Interviewer: The target is the ATP synthase epsilon chain from Fusobacteriota.

Target sequence: MTNFNLEIVTPQKVILKEEATMVIARTIVGDIGILANHAPLVTELALGEMKIKHGDKEKDFFISGGFLEISKDKVLILADKAINAKDIDIEKEKEEKELYEAKLKKLSEDREIATTQQALKESLKKIELGSRRY

Starting minibinder: MKIRDVEIKKVSKNRYEIIDGDRVFKAEVERIPADPEDPESEPYYQPIKIENVILFGGPDFTLREGVSYILDHIDEEEARQ

The predicted pose of the binder on its target:
Amino acid sequence: MTNFNLEIVTPQKVILKEEATMVIARTIVGDIGILANHAPLVTELALGEMKIKHGDKEKDFFISGGFLEISKDKVLILADKAINAKDIDIEKEKEEKELYEAKLKKLSEDREIATTQQALKESLKKIELGSRRY
Amino acid sequence: MKIRDVEIKKVSKNRYEIIDGDRVFKAEVERIPADPEDPESEPYYQPIKIENVILFGGPDFTLREGVSYILDHIDEEEARQ
């Protein structure tokens, strides 16, 4: 299986820089799998899991927003938010989930509802990813 | 990753059926022809689209390998309910 270079960066820092054999990402057009020697591509990331495979090993990241860019030598993930699933604080996310649920019961303004619904979706996804055995 | 022993049937240009026991998937597949100026070049397949999953591979990547990756992903997503 051919390897390629992968980087995950957020505006604050480099999250990951290593070799991979496959990346699977959630994008606005669906789930996209990327293998080595792929033709160039840029697409928008959606909220979800990113799976990074290197042989039999797998790392899972929470990704919310940003762009995926593929060139001949490198796959670059320019994520708005990125967290390794193993680093997710599940108890904190459960507390935030309850906070957002309670907040939604009180809100009447559409913009505040949409923002809070997005935050709830993010917390729910983090709980899901952090609760897995990988 | 294990390669799946599923039936892959070409239905028409760029369209395949994938038969996995009782399940039938419709696939859209673009075939990239061999580079005539490279004697070692072989045709390959990208993208491979099954349901809402799109796989972008390259020249080292067979159609059966791509289908196997996509079905693994689909099965993993179904198991997560």

Designer: Every structure and outcome here is computed, with no lab measurement.

Interviewer: If we introduce p.Leu55Glu/p.Phe61Leu, should we expect the binder to improve?

Designer: No, expect a decline. Binder Leu55 rests on target Gly33 and Leu35, and binder Phe61 also meets Leu35. The variant has no reliable predicted placement. Charge beside a greasy patch may hurt, but the substitutions can't be separated.

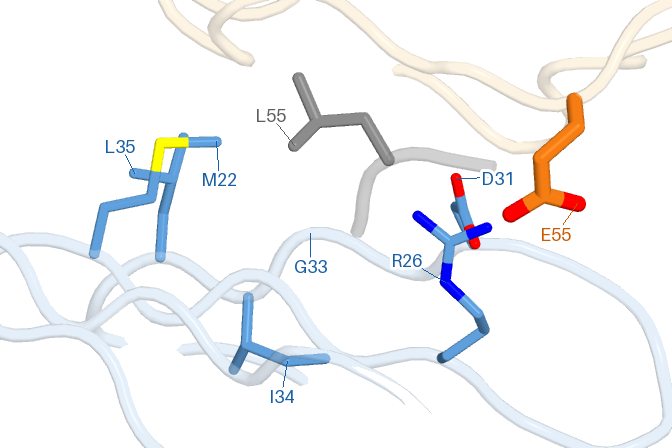
p.Leu55Glu, overlaid on the earlier pose near target Gly33 and Leu35, with the old side chain gray, the new orange and target residues blue. Only one of the repeated predictions is pictured each time, with dashes for its possible hydrogen bonds; the text counts only contacts that most of the models share.

Interviewer: Good or bad for binding: p.Arg15Lys/p.Pro39Glu?

Designer: Neither, by prediction. Both positions lack lasting target contact before and after. Binder Gln46 gains a hydrogen bond to target His38, without evident benefit. We keep the starting design.

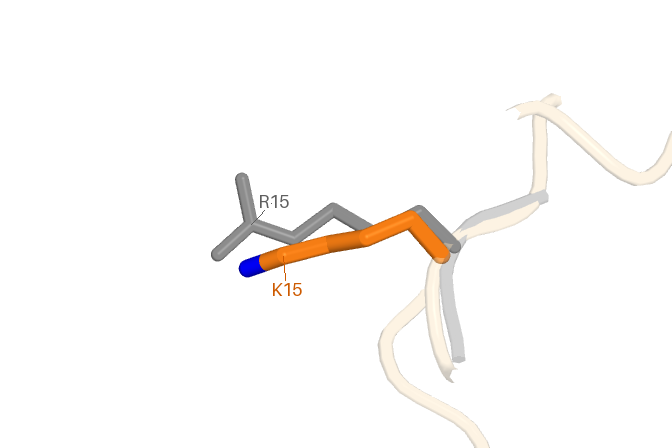
p.Arg15Lys, with no target residue near enough to draw.

Interviewer: What consequence does p.Gly57Ser have?

Designer: Predicted binding becomes stronger. Binder Gly57 only grazes target Leu35, Ala36 and His38, whereas serine settles against Leu35, perhaps filling a small gap. This becomes the working design.

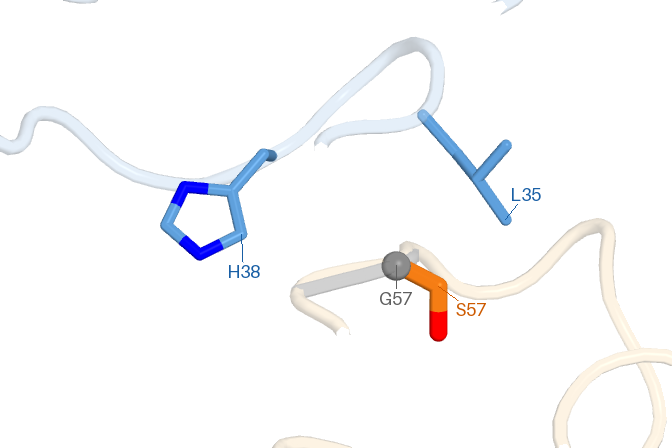
p.Gly57Ser beside target Leu35 and His38.

Interviewer: Does p.Ala34Leu make a better or worse binder?

Designer: A worse one, as modelled. Neither side chain holds a target contact, so the effect seems indirect. Binder Tyr45 gains packing against target His38 and Ala39, while binder Ser57 loses its contact with target Leu35.

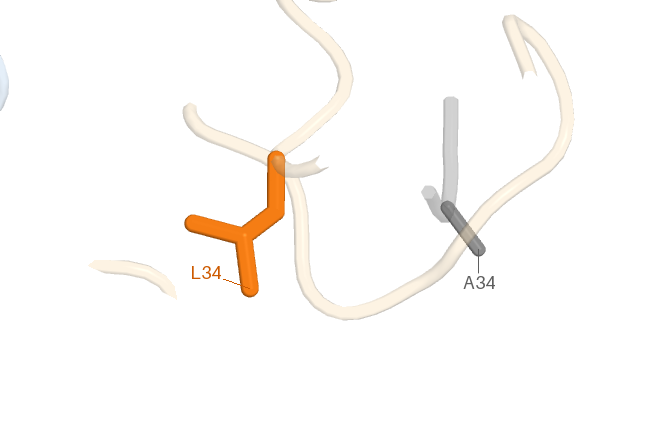
p.Ala34Leu, with the old binder overlaid on the new pose and no target residue nearby.

Interviewer: Does p.Phe61Tyr weaken or strengthen binding?

Designer: It is predicted to strengthen it. Both rings lie against target Leu35, so the contacts don't explain the gain, though the added hydroxyl may suit the polar groups around target Thr2. Tyr61 joins Ser57 in the working design.

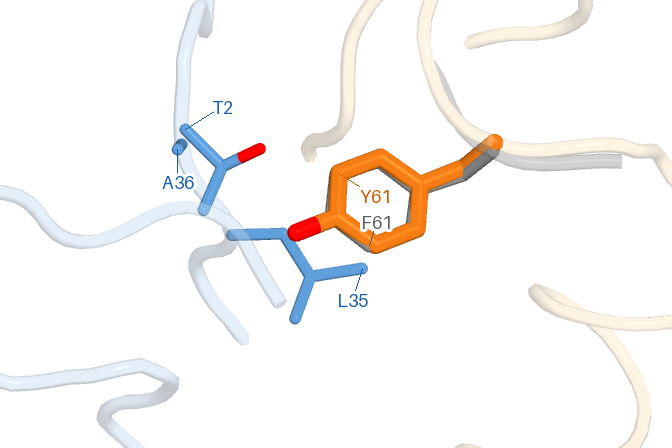
p.Phe61Tyr near target Thr2, Leu35 and Ala36.

Interviewer: Should we expect improvement from p.Arg15Lys/p.Tyr61Phe?

Designer: No, expect a decline. Binder position 15 stays out of contact, and the ring at 61 still meets target Leu35. Since this undoes the previous gain, the missing hydroxyl is the likelier cause.

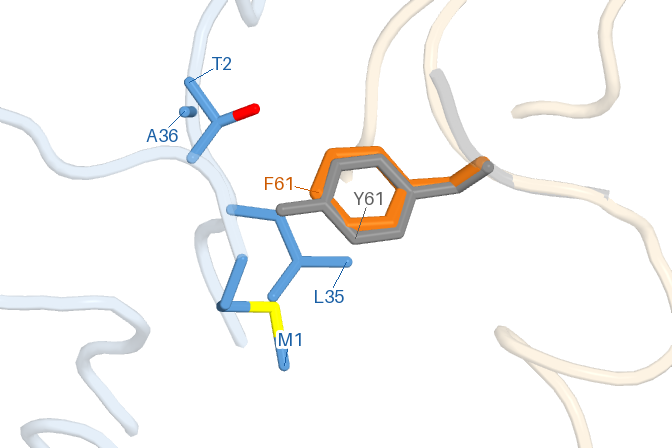
p.Tyr61Phe near target Met1, Thr2, Leu35 and Ala36.

Interviewer: Is p.Gln46Tyr good or bad for binding?

Designer: Bad, the prediction says. Glutamine and tyrosine both just brush target Ala39. The larger ring finds no new partner, but the contacts leave the decline unexplained.

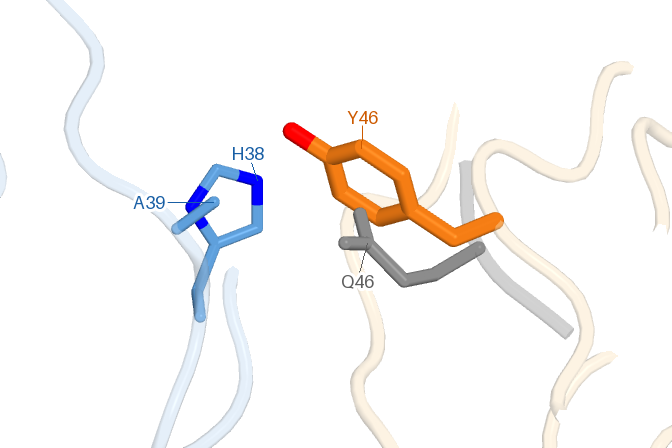
p.Gln46Tyr beside target His38 and Ala39.

Interviewer: What does p.Ser57Val do to binding?

Designer: Predicted binding becomes much weaker. Valine touches target Leu35 just as serine does. Since serine beats both glycine and valine, I infer a tight site where a small polar group fits and a branched, greasy one fits poorly.

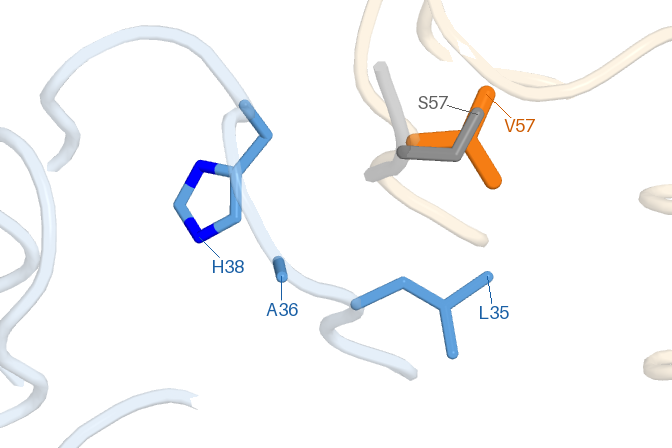
p.Ser57Val near target Leu35, Ala36 and His38.

Interviewer: Would p.Asp60Tyr give a better or worse binder?

Designer: A far worse one, by prediction. Binder Asp60 hydrogen-bonds to target Asn37, while tyrosine merely leans on it. Replacing a short, charged side chain with a bulky ring may also disturb this binder loop.

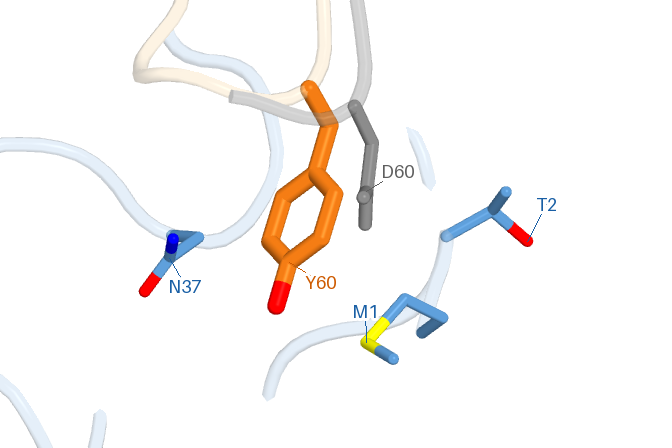
p.Asp60Tyr near target Met1, Thr2 and Asn37.

Interviewer: Does p.Val53Lys strengthen or weaken binding?

Designer: It weakens modelled binding. Valine hardly reaches target Asp31, and lysine forms a salt bridge with it. But binder Glu77 loses its bridge to target Lys51, along with an unfavorable approach to target Glu49. Valine also suits a strand better, which may outweigh the new charge pair.

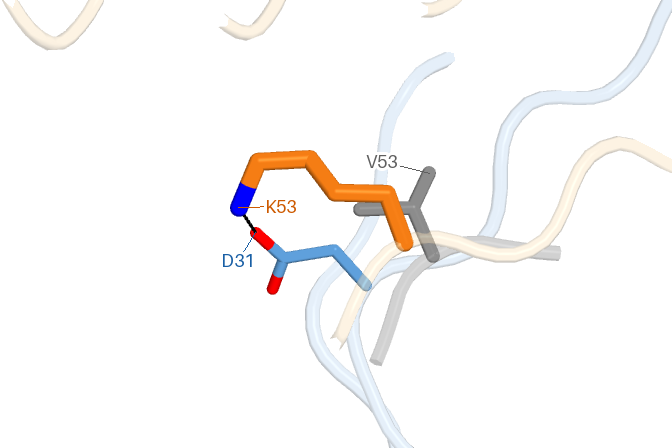
p.Val53Lys beside target Asp31.

Interviewer: If we introduce p.Pro59Lys, should the binder improve?

Designer: No, expect a steep decline. Either residue only skims target Asn37, so contacts don't account for it. Proline's rigidity may hold the binder loop in a useful shape.

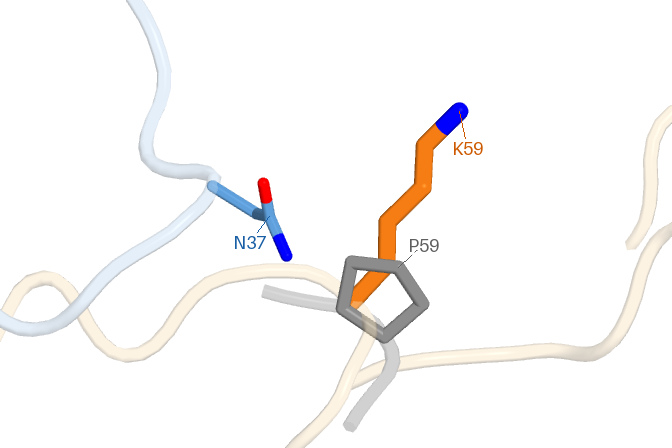
p.Pro59Lys beside target Asn37.

Interviewer: Good or bad: p.Gln46Tyr/p.Tyr61Phe?

Designer: Very bad, as computed. In the working design, Gln46 brushes target Ala39 and Tyr61 covers target Leu35. The variant's placement is too uncertain to read contacts from. Both substitutions appear in earlier declines, so their costs may add up.

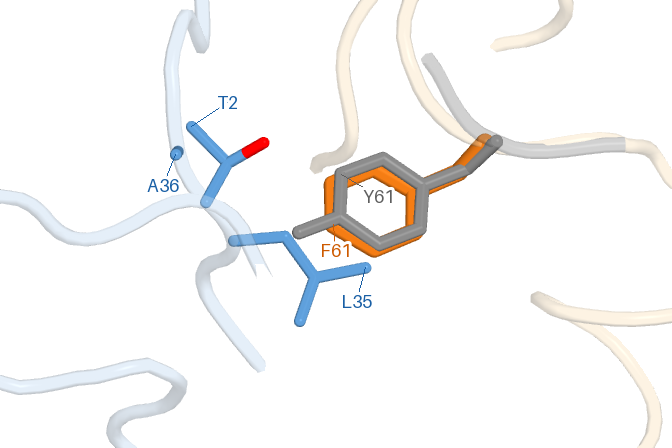
p.Tyr61Phe near target Thr2, Leu35 and Ala36.

Interviewer: What follows from p.Leu55Tyr?

Designer: Predicted binding becomes much weaker. Leucine touches both Gly33 and Leu35 on the target, while tyrosine keeps only Gly33. The long, flat ring probably matches this patch poorly.

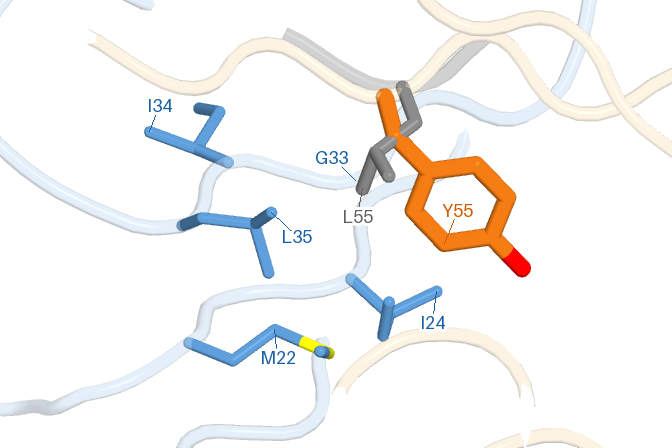
p.Leu55Tyr among target Met22, Ile24, Gly33 and Leu35.

Interviewer: Is the binder better or worse with p.Leu55Ile/p.Glu76Asp?

Designer: Worse, in the prediction. Isoleucine keeps target Gly33 but loses Leu35. On the binder's helix, Glu76 bridges to target Lys51 and Lys53, while the shorter aspartate reaches only Lys51, though it avoids the like charge of target Glu58. Binder Phe56 gains contact with target Ile34. Either substitution could be responsible.

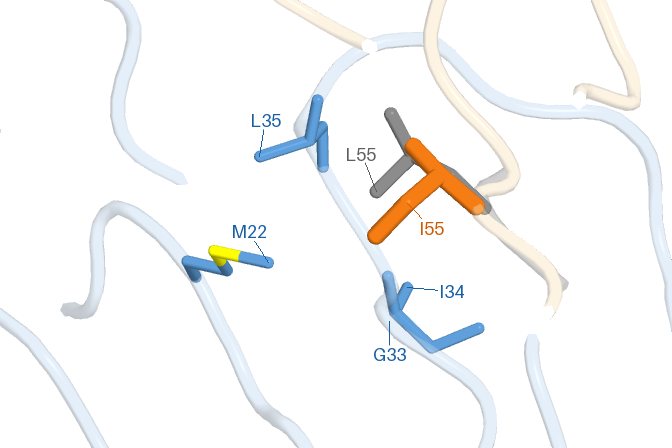
p.Leu55Ile near target Met22, Gly33, Ile34 and Leu35.

Interviewer: Does p.Gln46Glu weaken or strengthen binding?

Designer: It is expected to weaken it. Glutamine grazes target Ala39, and glutamate grazes His38 too, without forming a salt bridge. Binder His73 gains a hydrogen bond to target Lys51. None of this clearly explains the loss.

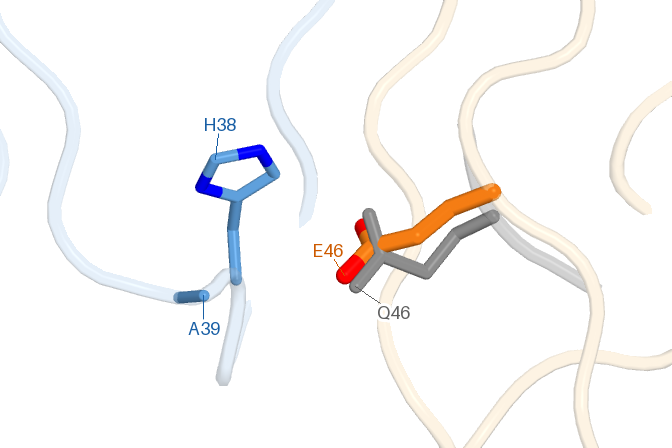
p.Gln46Glu beside target His38 and Ala39.

Interviewer: Should we expect improvement from p.Gln46Tyr/p.Pro47Gln?

Designer: Yes, a large improvement is expected. Binder Pro47 has no lasting target contact, but glutamine lies against target His38 and hydrogen-bonds to it. Position 46 shifts its light touch from target Ala39 to His38. Binder Tyr45 now packs against target Asn37, His38 and Ala39, while binder Asp60 loses its bond to Asn37, so that bond seems dispensable.

Since p.Gln46Tyr alone fares worse, Gln47 makes the difference here, perhaps partly because removing proline relaxes the strand. Whether it needs Tyr46 is untested. Both enter the working design.

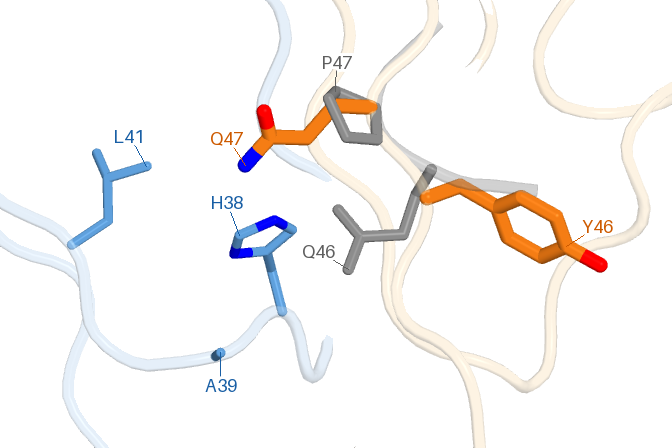
p.Gln46Tyr/p.Pro47Gln near target His38, Ala39 and Leu41.

Interviewer: Good or bad for binding: p.Gly58Ala?

Designer: Very bad, by prediction. Binder Gly58 makes a backbone hydrogen bond with target Ala36, and with alanine no dependable pose emerges. The loop may need a backbone shape that only glycine adopts easily, or lack room for a methyl group.

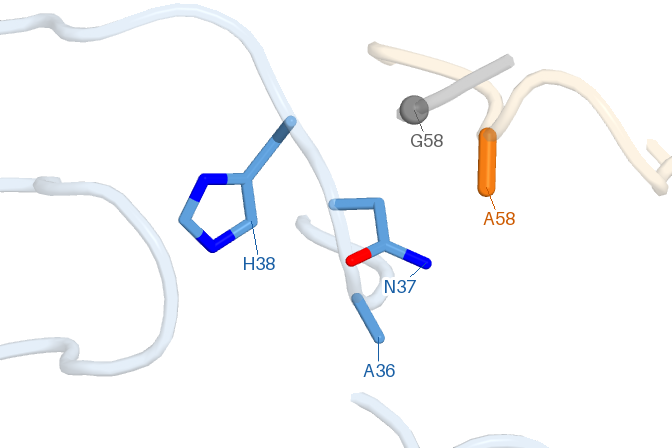
p.Gly58Ala near target Ala36, Asn37 and His38.

Interviewer: Which design is best overall?

Designer: The one carrying p.Gln46Tyr/p.Pro47Gln/p.Gly57Ser/p.Phe61Tyr. It is predicted to bind far better than the start, with a confidently modelled interface.

Final sequence: MKIRDVEIKKVSKNRYEIIDGDRVFKAEVERIPADPEDPESEPYYYQIKIENVILFSGPDYTLREGVSYILDHIDEEEARQ

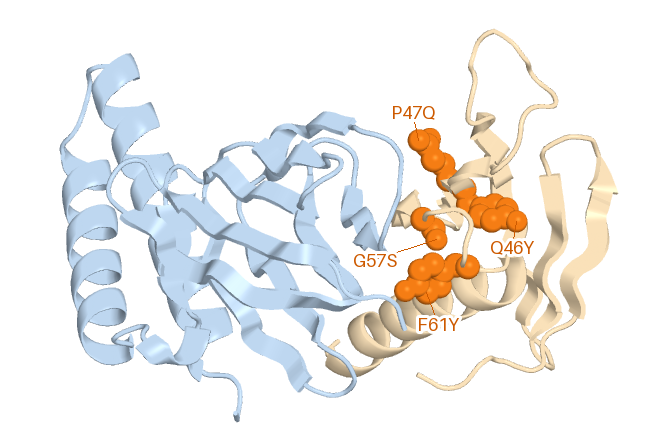
The final complex, with the target pale blue, the binder pale orange and side chains that differ from the start as orange spheres.

Interviewer: What does this target want from a binder?

Designer: The predictions favor a strand paired along the target's own. Binder Asn52, Ile54, Phe56 and Gly58 make backbone hydrogen bonds to target Asp31, Gly33, Leu35 and Ala36. Phe56, never varied, also sets its ring against target Ile32, Ile34, His38 and Leu41.

Around target Leu35, they favor closely fitted binder side chains: leucine at 55, a small serine at 57, and tyrosine at 61, alongside Tyr69. In the final model, Tyr61 also hydrogen-bonds to the backbone of target Thr2. Target His38 is best served by a polar partner, binder Gln47, with the Tyr45 ring nearby.

The binder's helix supplies polar and charged partners: His73 for target Asp31, Glu76 for Lys51 and Lys53, Glu77 for Lys51, and Arg80 for Glu49, although some like charges remain close.

The predictions disfavor replacing binder Gly58 or Pro59, adding bulk at 55, 57 or 60, and putting tyrosine or glutamate at 46 alone. They also caution against trusting a single new contact, since the salt bridge from binder Lys53 comes with weaker predicted binding.